# Fitting a nanobody to a charged cytochrome surface

This site on a gammaproteobacterial cytochrome c domain-containing protein mixes acidic side chains, exposed hydrophobic groups and a basic stretch of helix. A binder must cover the nonpolar surface while compensating the charges it shields from water.

Every structure and binding outcome here is a computer prediction, with no measurement behind it.

Target sequence: MMKKKMHYLLLGLAVLFPATALAAPTGQALAFTCAGCHGTDGSSVGPSSPSIAGMDPEVFIDAMQGYKFDERNSTIMNRIAKGYSEEQIKSMAWFFAKQPLKLMPQKHDAAMAKLGARLHDEHCEKCHEDGGKPGDAGTLAGQWMPYLHYTMDDFIDGRREYPRKMKRKVDAAIEAEGDRAIPALIHYYGSQH

Starting nanobody: QLQLVESGGGLVQAGGSLRLSCTASGRRRPMGWFRQGPGKEREFVARILPVTGRSYYADSVKGRFTISRDNAKNTLYLQMNSLKSEDTAVYYCAAAKYLAVDEESDFDSWGKGTRVTVSS

Modelled complex:
Amino acid sequence: MMKKKMHYLLLGLAVLFPATALAAPTGQALAFTCAGCHGTDGSSVGPSSPSIAGMDPEVFIDAMQGYKFDERNSTIMNRIAKGYSEEQIKSMAWFFAKQPLKLMPQKHDAAMAKLGARLHDEHCEKCHEDGGKPGDAGTLAGQWMPYLHYTMDDFIDGRREYPRKMKRKVDAAIEAEGDRAIPALIHYYGSQH
Amino acid sequence: QLQLVESGGGLVQAGGSLRLSCTASGRRRPMGWFRQGPGKEREFVARILPVTGRSYYADSVKGRFTISRDNAKNTLYLQMNSLKSEDTAVYYCAAAKYLAVDEESDFDSWGKGTRVTVSS
């Protein structure tokens, strides 16, 4: 009876000790918990998990807090984010901000990507600068196309709110090119590598 | 819902100083100060990002006012120095839902305001 309780206590202490013993680079140790979906250094291997390497710390923390407080819906990130303290989220944010974004080639339609490049330049570039490379509006260039697709569906269908300024620009792109506007933009961003 | 409670307003002589505070509930957001003088439209004063602390000021207050925040207390401050009669206004604390903030309409939560009067 006491031997079984002692065995469980040792296992419990072992779980606690490895986490604390590996706290030398605190953000790096915490970031390993993200690696299964987001890649070891935040460059995801897809298809539905976004790359987070090089993300602006303001953007990373805002997203994680949105998940943690159920202000931003997800399949699983809300439950994951609730498992971290604000200080742990901050530590992860600074680690990922320093990681280079490593992009994977994605299958895309070249004609659609060309149309998407024009739509991006006309409607999106002012806020999503540098072809949508990492910045204070997030990361679009080289991001996984299934992730971009689901995110845009959530915005357009009202499951996720987006700024009125962004909505006006998205609506203008749809007005210009109809049902192919959003797919064209996604092909453009997915073609970046 | 985010709640914003301003304090620190009052009467002060021209050339004097005053510090406004705004305590926020909930998660950290982009925050700022606006003011509305007598017979005037509400105008931007300053804003600050929640993580980096990067700050932006209206030209009329640059060099005289300093925005800051205490993340542990979720409290926003506005230090107002070298006050002028033109600074007389109701000062509003405001918070934004989104990081991309460049105009008043981007702020979706507002305090009730605190009055600042600068006398000659």
């Amino acid at each position: 009876m006491m031997k079984k309780k002692m065995h469980y206590l040792l296992l419990g202490l072992a779980v606690l000790f490895p986490a604390t013993a590996l706290a030398a680079p605190t953000g790096q140790a915490l970031a390993f918990t993200c690696a299964g979906c987001h890649g070891t250094d935040g460059s995801s291997v897809g298809p539905s998990s976004p790359s987070i390497a090089g993300m602006d710390p303001e953007v990373f923390i805002d997203a994680m807090q949105g998940y943690k407080f159920d202000e931003r819906n997800s399949t699983i990130m809300n439950r994951i984010a609730k498992g971290y303290s604000e200080e742990q989220i901050k530590s992860m944010a600074w680690f990922f901000a320093k990681q280079p974004l490593k992009l994977m080639p994605q299958k895309h339609d070249a004609a659609m990507a060309k149309l998407g490049a024009r739509l991006h330049d006309e409607h999106c570039e002012k806020c999503h600068e540098d072809g949508g490379k990492p910045g204070d509006a997030g990361t679009l260039a080289g991001q996984w196309m299934p992730y971009l697709h689901y995110t845009m569906d959530d915005f357009i269908d009202g499951r996720r709110e987006y700024p009125r300024k962004m909505k006006r620009k998205v609506d203008a792109a749809i007005e210009a090119e109809g049902d192919r506007a959003i797919p064209a933009l996604i092909h453009y961003y997915g073609s970046q590598h | 819902q985010l709640q914003l409670v301003e304090s620190g307003g009052g009467l002060v002589q021209a050339g004097g100083s005053l510090r406004l505070s705004c305590t926020a509930s909930g998660r950290r957001r982009p925050m700022g100060w606006f003011r509305q003088g007598p017979g005037k439209e509400r105008e931007f004063v300053a804003r600050i990002l929640p993580v980096t602390g990067r700050s932006y000021y209206a030209d009329s207050v640059k060099g005289r006012f300093t925005i800051s925040r205490d993340n542990a207390k979720n409290t926003l401050y506005l230090q107002m120095n070298s006050l002028k009669s033109e600074d007389t206004a109701v000062y509003y604390c405001a918070a934004a839902k989104y990081l991309a903030v460049d105009e008043e309409s981007d702020f979706d939560s507002w305090g009730k305001g605190t009055r600042v009067t600068v006398s000659s």

Numbering runs sequentially along each chain, without an antibody scheme. Residues belong to the nanobody unless marked as the target's. Each variant is built on and compared with the baseline, the best design so far.

## CDR2 and CDR3 across the site

What does p.Val51Met + p.Tyr98Gly do? Val51 lies against target Pro57, Glu58, Ile61 and Trp94, while Tyr98 covers target Glu161, Tyr162 and Pro163.

Result: The variant is predicted to bind more weakly. It cannot be placed reliably on the target, so crowding by methionine and loss of ring packing both remain possible causes.

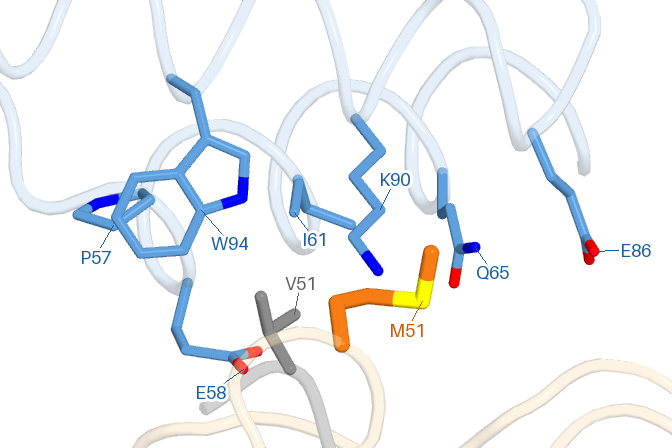
The p.Val51Met site, with the old side chain gray, the new one orange and target residues, including Glu58, Ile61 and Trp94, blue. These views use one predicted model apiece and draw its polar contacts as dashes; the text counts only contacts that most of the models share.

How does p.Leu49Asn fare, given that Leu49 rests on target Glu58?

Result: This substitution is predicted to diminish binding sharply. No dependable bound arrangement emerges, but leucine may supply packing or loop support that polar asparagine cannot.

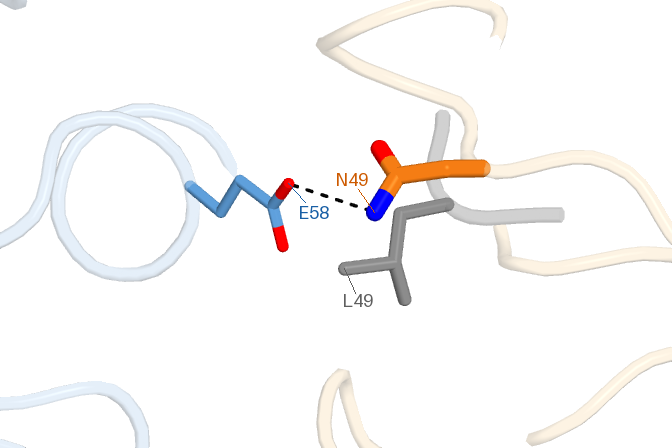
The p.Leu49Asn site beside target Glu58.

What follows from p.Tyr98Phe + p.Ser105Glu? Tyr98 sits on target Glu161 through Pro163, and Ser105 only grazes target Arg164.

Result: The pair is predicted to boost binding and enters the baseline. Phe98 keeps the ring's contacts, and Glu105 forms a salt bridge with target Arg168. Lys97 also settles against target Glu161, and Ala100 gains a backbone hydrogen bond to target Lys165. The added charge pair plausibly helps, though neither substitution is tested alone.

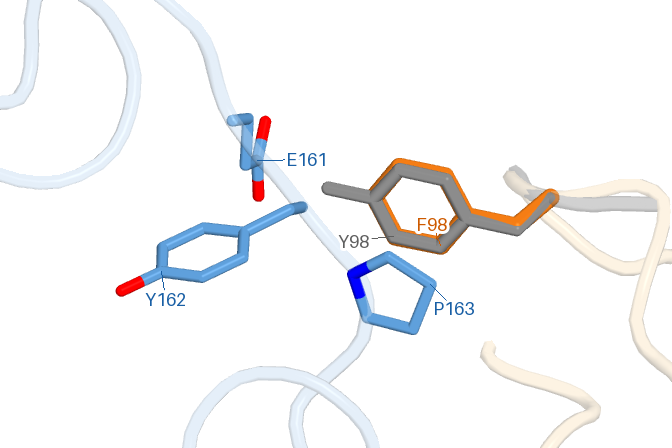
The p.Tyr98Phe site with target Glu161, Tyr162 and Pro163.

What happens when p.Lys97Glu reverses a charge that pairs with target Glu161?

Result: Predicted binding is about the same, and Lys97 stays. Glu97 sits near the like-charged target Glu71, and Arg27 loses its bridge to target Asp62. New contacts from Tyr56 and Ala100 around target Asp136 may compensate.

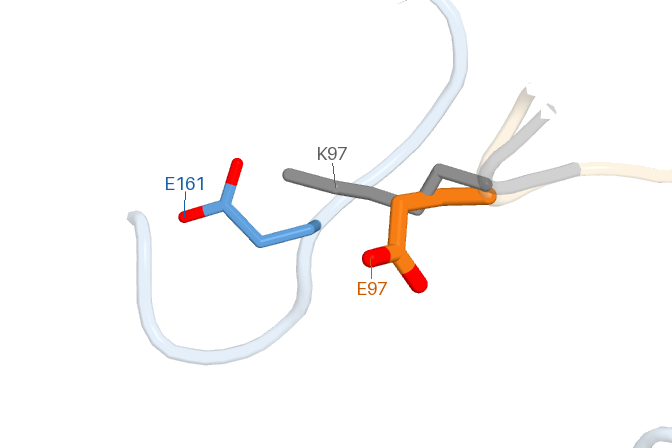
The p.Lys97Glu site beside target Glu161.

What is the effect of p.Ala100Pro, where alanine makes a backbone hydrogen bond with target Lys165?

Result: This variant is predicted to bind more tightly and becomes the baseline. Pro100 trades that bond for packing against target Asp136 and Ala137, while Glu103 and Glu105 pick up contacts with target Lys165. Proline's ring may both fill space and steady the loop.

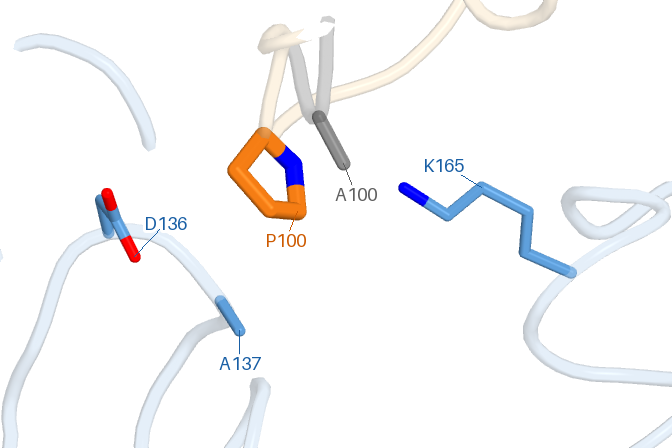
The p.Ala100Pro site among target Asp136, Ala137 and Lys165.

## Around the CDR1 arginines

How does p.Arg27Lys compare? Arg27 bridges to target Asp62 and Glu71 and lies along target Gln65 and Phe69.

Result: Lysine is predicted to diminish binding. It keeps the same partners, so the contacts offer no explanation, though arginine's flat guanidinium group may cover this surface better.

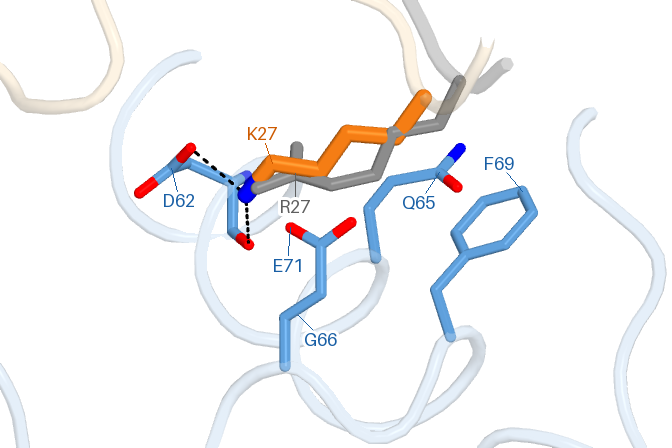
The p.Arg27Lys site with target Asp62, Gln65, Phe69 and Glu71.

What comes of p.Arg28Glu + p.Phe98Pro? Arg28 pairs with target Glu86, and Phe98 spans target Glu161 through Pro163.

Result: The variant is predicted to bind far more weakly. Glu28 loses the salt bridge, and Pro98 retains only target Pro163. Reduced packing, a distorted loop or extra negative charge near an acidic surface could each contribute.

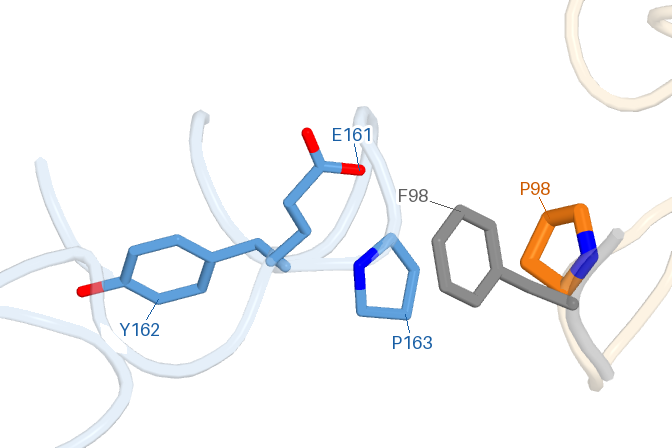
The p.Phe98Pro site against target Glu161, Tyr162 and Pro163.

What does p.Arg28Pro do to binding, replacing the partner of target Glu86 by itself?

Result: It is predicted to boost binding and is carried forward. Pro28 merely brushes target Gln65, so the salt bridge appears dispensable. With so little direct contact, the benefit may come from loop shape.

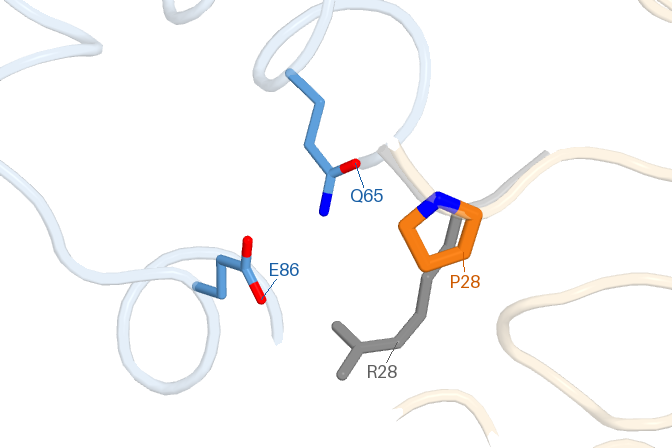
The p.Arg28Pro site near target Gln65 and Glu86.

## Along CDR3 and the CDR2 turn

How does p.Phe98Gly + p.Leu99Phe perform? Phe98 covers target Glu161 through Pro163, while Leu99 meets target Glu58, Val59 and Asp62.

Result: Together they are predicted to diminish binding. Phe99 keeps leucine's partners, whereas Gly98 leaves its patch uncovered. That vacancy is the likelier cause, although the effects are not separated.

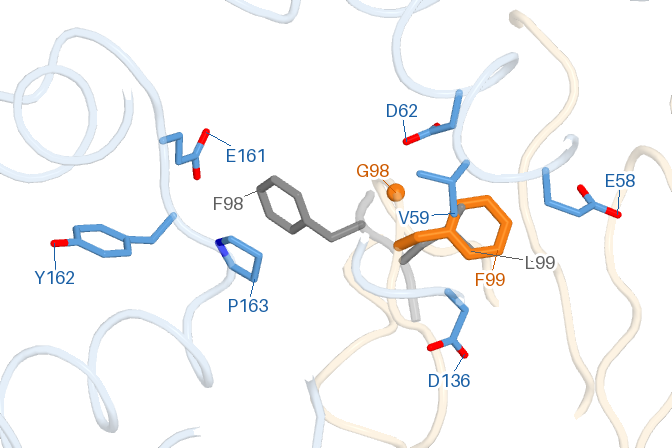
The p.Phe98Gly + p.Leu99Phe sites with target Glu58, Val59, Asp62 and Glu161 through Pro163.

What about p.Lys97Thr + p.Glu105Ser? Lys97 pairs with target Glu161, and Glu105 with target Arg168.

Result: This combination is predicted to bind more weakly. Both salt bridges disappear. Since position 97 tolerates charge reversal in an earlier baseline, losing Glu105 may matter more.

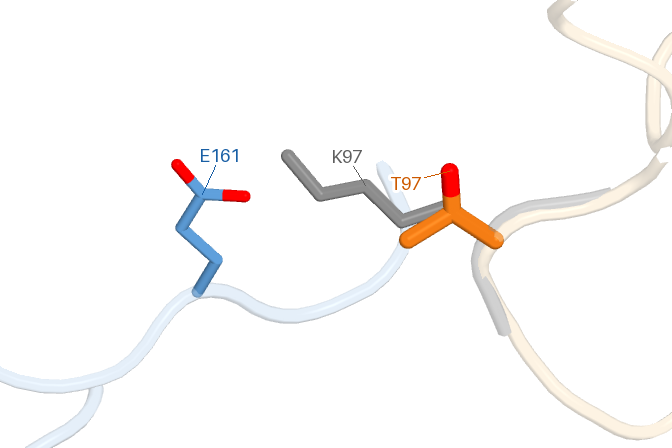
The p.Lys97Thr site next to target Glu161.

What changes with p.Pro50Asn, where proline now only skims target Glu58?

Result: Asparagine is predicted to diminish binding. It gains a backbone hydrogen bond to target Glu58, which perhaps fails to repay the loss of proline's rigidity.

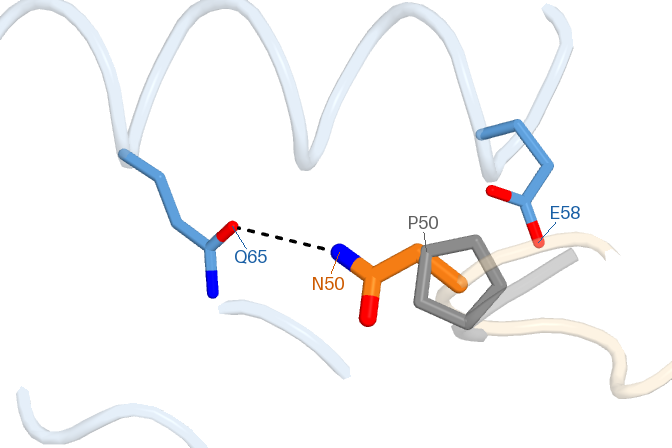
The p.Pro50Asn site near target Glu58 and Gln65.

Where does p.Gly53Arg + p.Glu105Trp lead? Gly53 has marginal contact with target Glu58, and Glu105 bridges to target Arg168.

Result: The nanobody is predicted to bind more weakly. Neither large side chain gains much contact, the bridge is lost, and Glu103 releases target Lys165. Poorer charge pairing is a plausible cause, as is strain from replacing glycine.

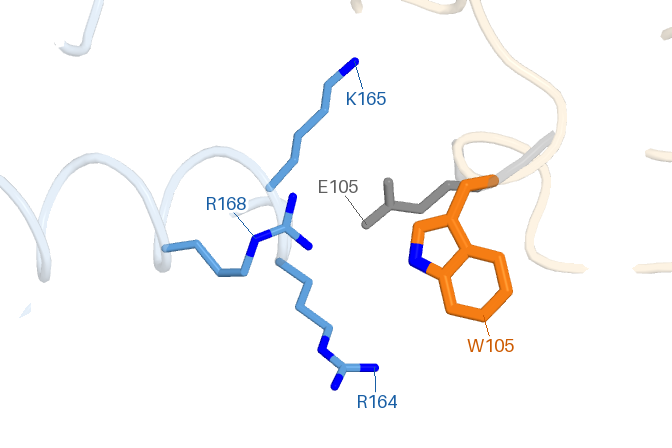
The p.Glu105Trp site with target Arg164, Lys165 and Arg168.

## Near the target's aromatic residues

How does binding respond to p.Arg29His + p.Lys97Tyr? Arg29 forms a salt bridge with target Glu71, as Lys97 does with target Glu161.

Result: These substitutions are predicted to diminish binding. Both bridges vanish, and the new rings hardly reach the target. Histidine, shorter than arginine and mostly neutral, probably suits target Glu71 less well, but its share of the effect is unknown.

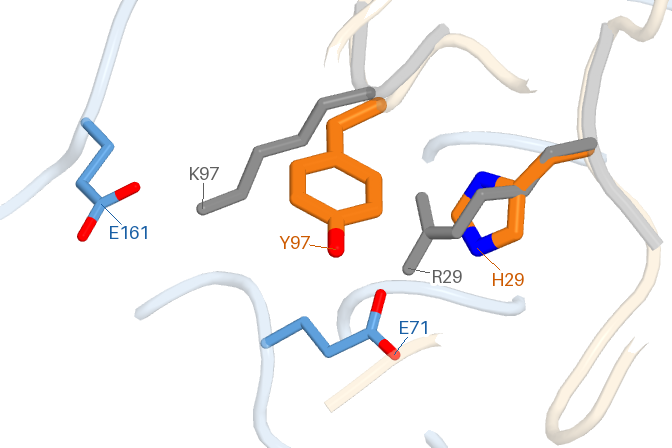
The p.Arg29His + p.Lys97Tyr sites with target Glu71 and Glu161.

What does p.Phe98Leu do where the ring lies over target Glu161 through Pro163?

Result: Predicted binding is essentially unchanged, and the baseline keeps Phe98. Leucine reaches the same residues, suggesting that hydrophobic bulk matters more here than aromaticity.

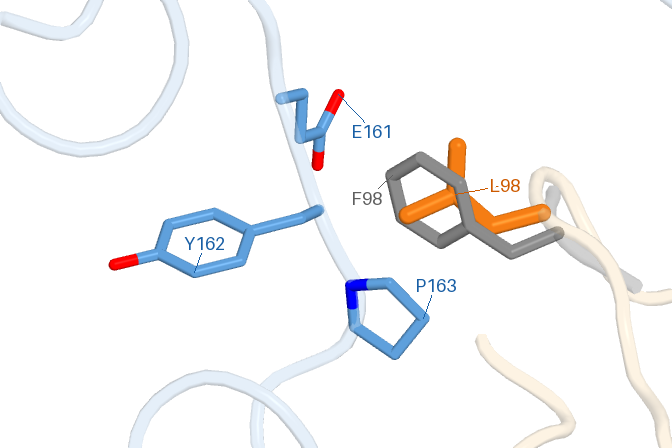
The p.Phe98Leu site over target Glu161, Tyr162 and Pro163.

How does p.Arg27Tyr fare, given arginine's contacts with target Asp62, Gln65, Phe69 and Glu71?

Result: Binding is predicted to hold roughly steady, so Arg27 remains. Tyrosine gives up the salt bridges but preserves the packing. Taken with the lysine variant, this suggests that a broad, flat group counts for more than charge alone.

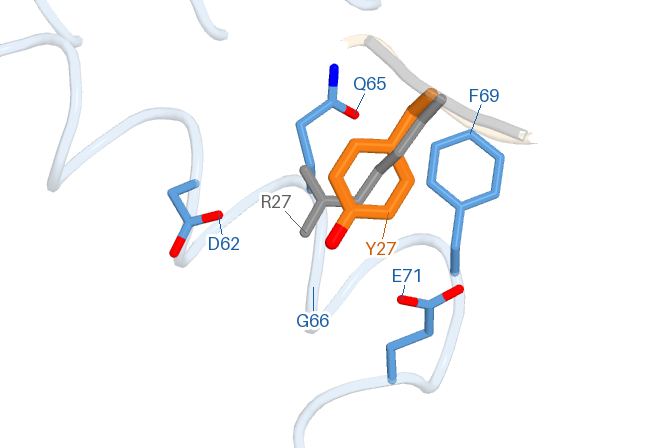
The p.Arg27Tyr site among target Asp62, Gln65, Phe69 and Glu71.

What follows from p.Val51Thr? In this baseline, valine rests against target Glu58 and Ile61, with a backbone hydrogen bond to the former.

Result: The variant is predicted to bind more weakly. Threonine keeps those contacts, adds a hydrogen bond to target Glu58 and reaches target Trp94, while Arg54 loses its bridge to target Asp56. Burying a hydroxyl may cost more than the new bond returns.

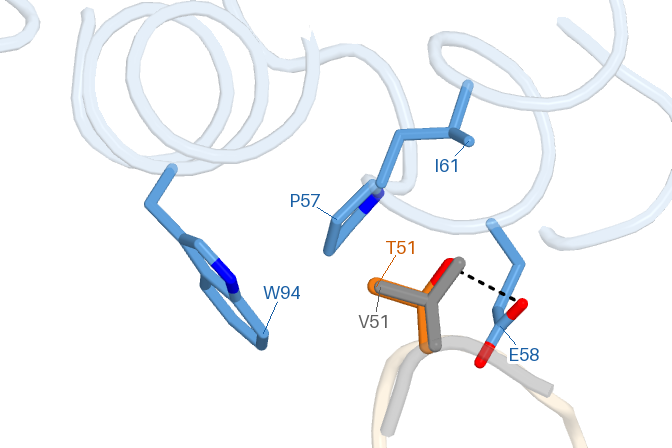
The p.Val51Thr site with target Pro57, Glu58, Ile61 and Trp94.

## The whole interface

The best design in the series carries p.Arg28Pro + p.Tyr98Phe + p.Ala100Pro + p.Ser105Glu. It is predicted to bind far more tightly than the start, and its interface is modelled with moderate confidence.

Final nanobody: QLQLVESGGGLVQAGGSLRLSCTASGRPRPMGWFRQGPGKEREFVARILPVTGRSYYADSVKGRFTISRDNAKNTLYLQMNSLKSEDTAVYYCAAAKFLPVDEEEDFDSWGKGTRVTVSS

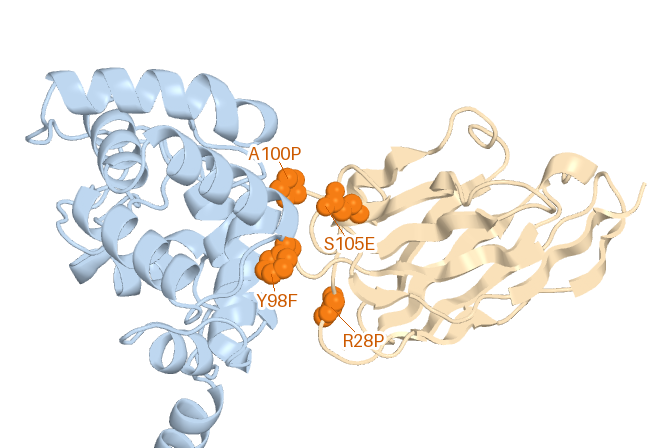
The final complex, with the target pale blue, the nanobody pale orange and side chains that differ from the start as orange spheres.

The predictions favor a nonpolar center: Leu49, Val51 and Leu99 against the target helix bearing Glu58, and phenylalanine or leucine at 98 over target Glu161 through Pro163. They also favor proline at 28, 50 and 100, possibly for loop shape, and a flat arginine or tyrosine at 27.

Around that center, the preferred design pairs opposite charges. Arg29 meets target Glu71, while Glu103, Glu105 and Asp106 face target Lys165 and Arg168, although no variant isolates these pairs.

The predictions argue against the polar replacements tried at 49, 50 and 51 and against lysine at 27. Less directly, through paired substitutions, they disfavor glycine or proline at 98 and loss of the charges at 29 and 105. On this surface, an extra hydrogen bond or salt bridge does not by itself mean tighter predicted binding.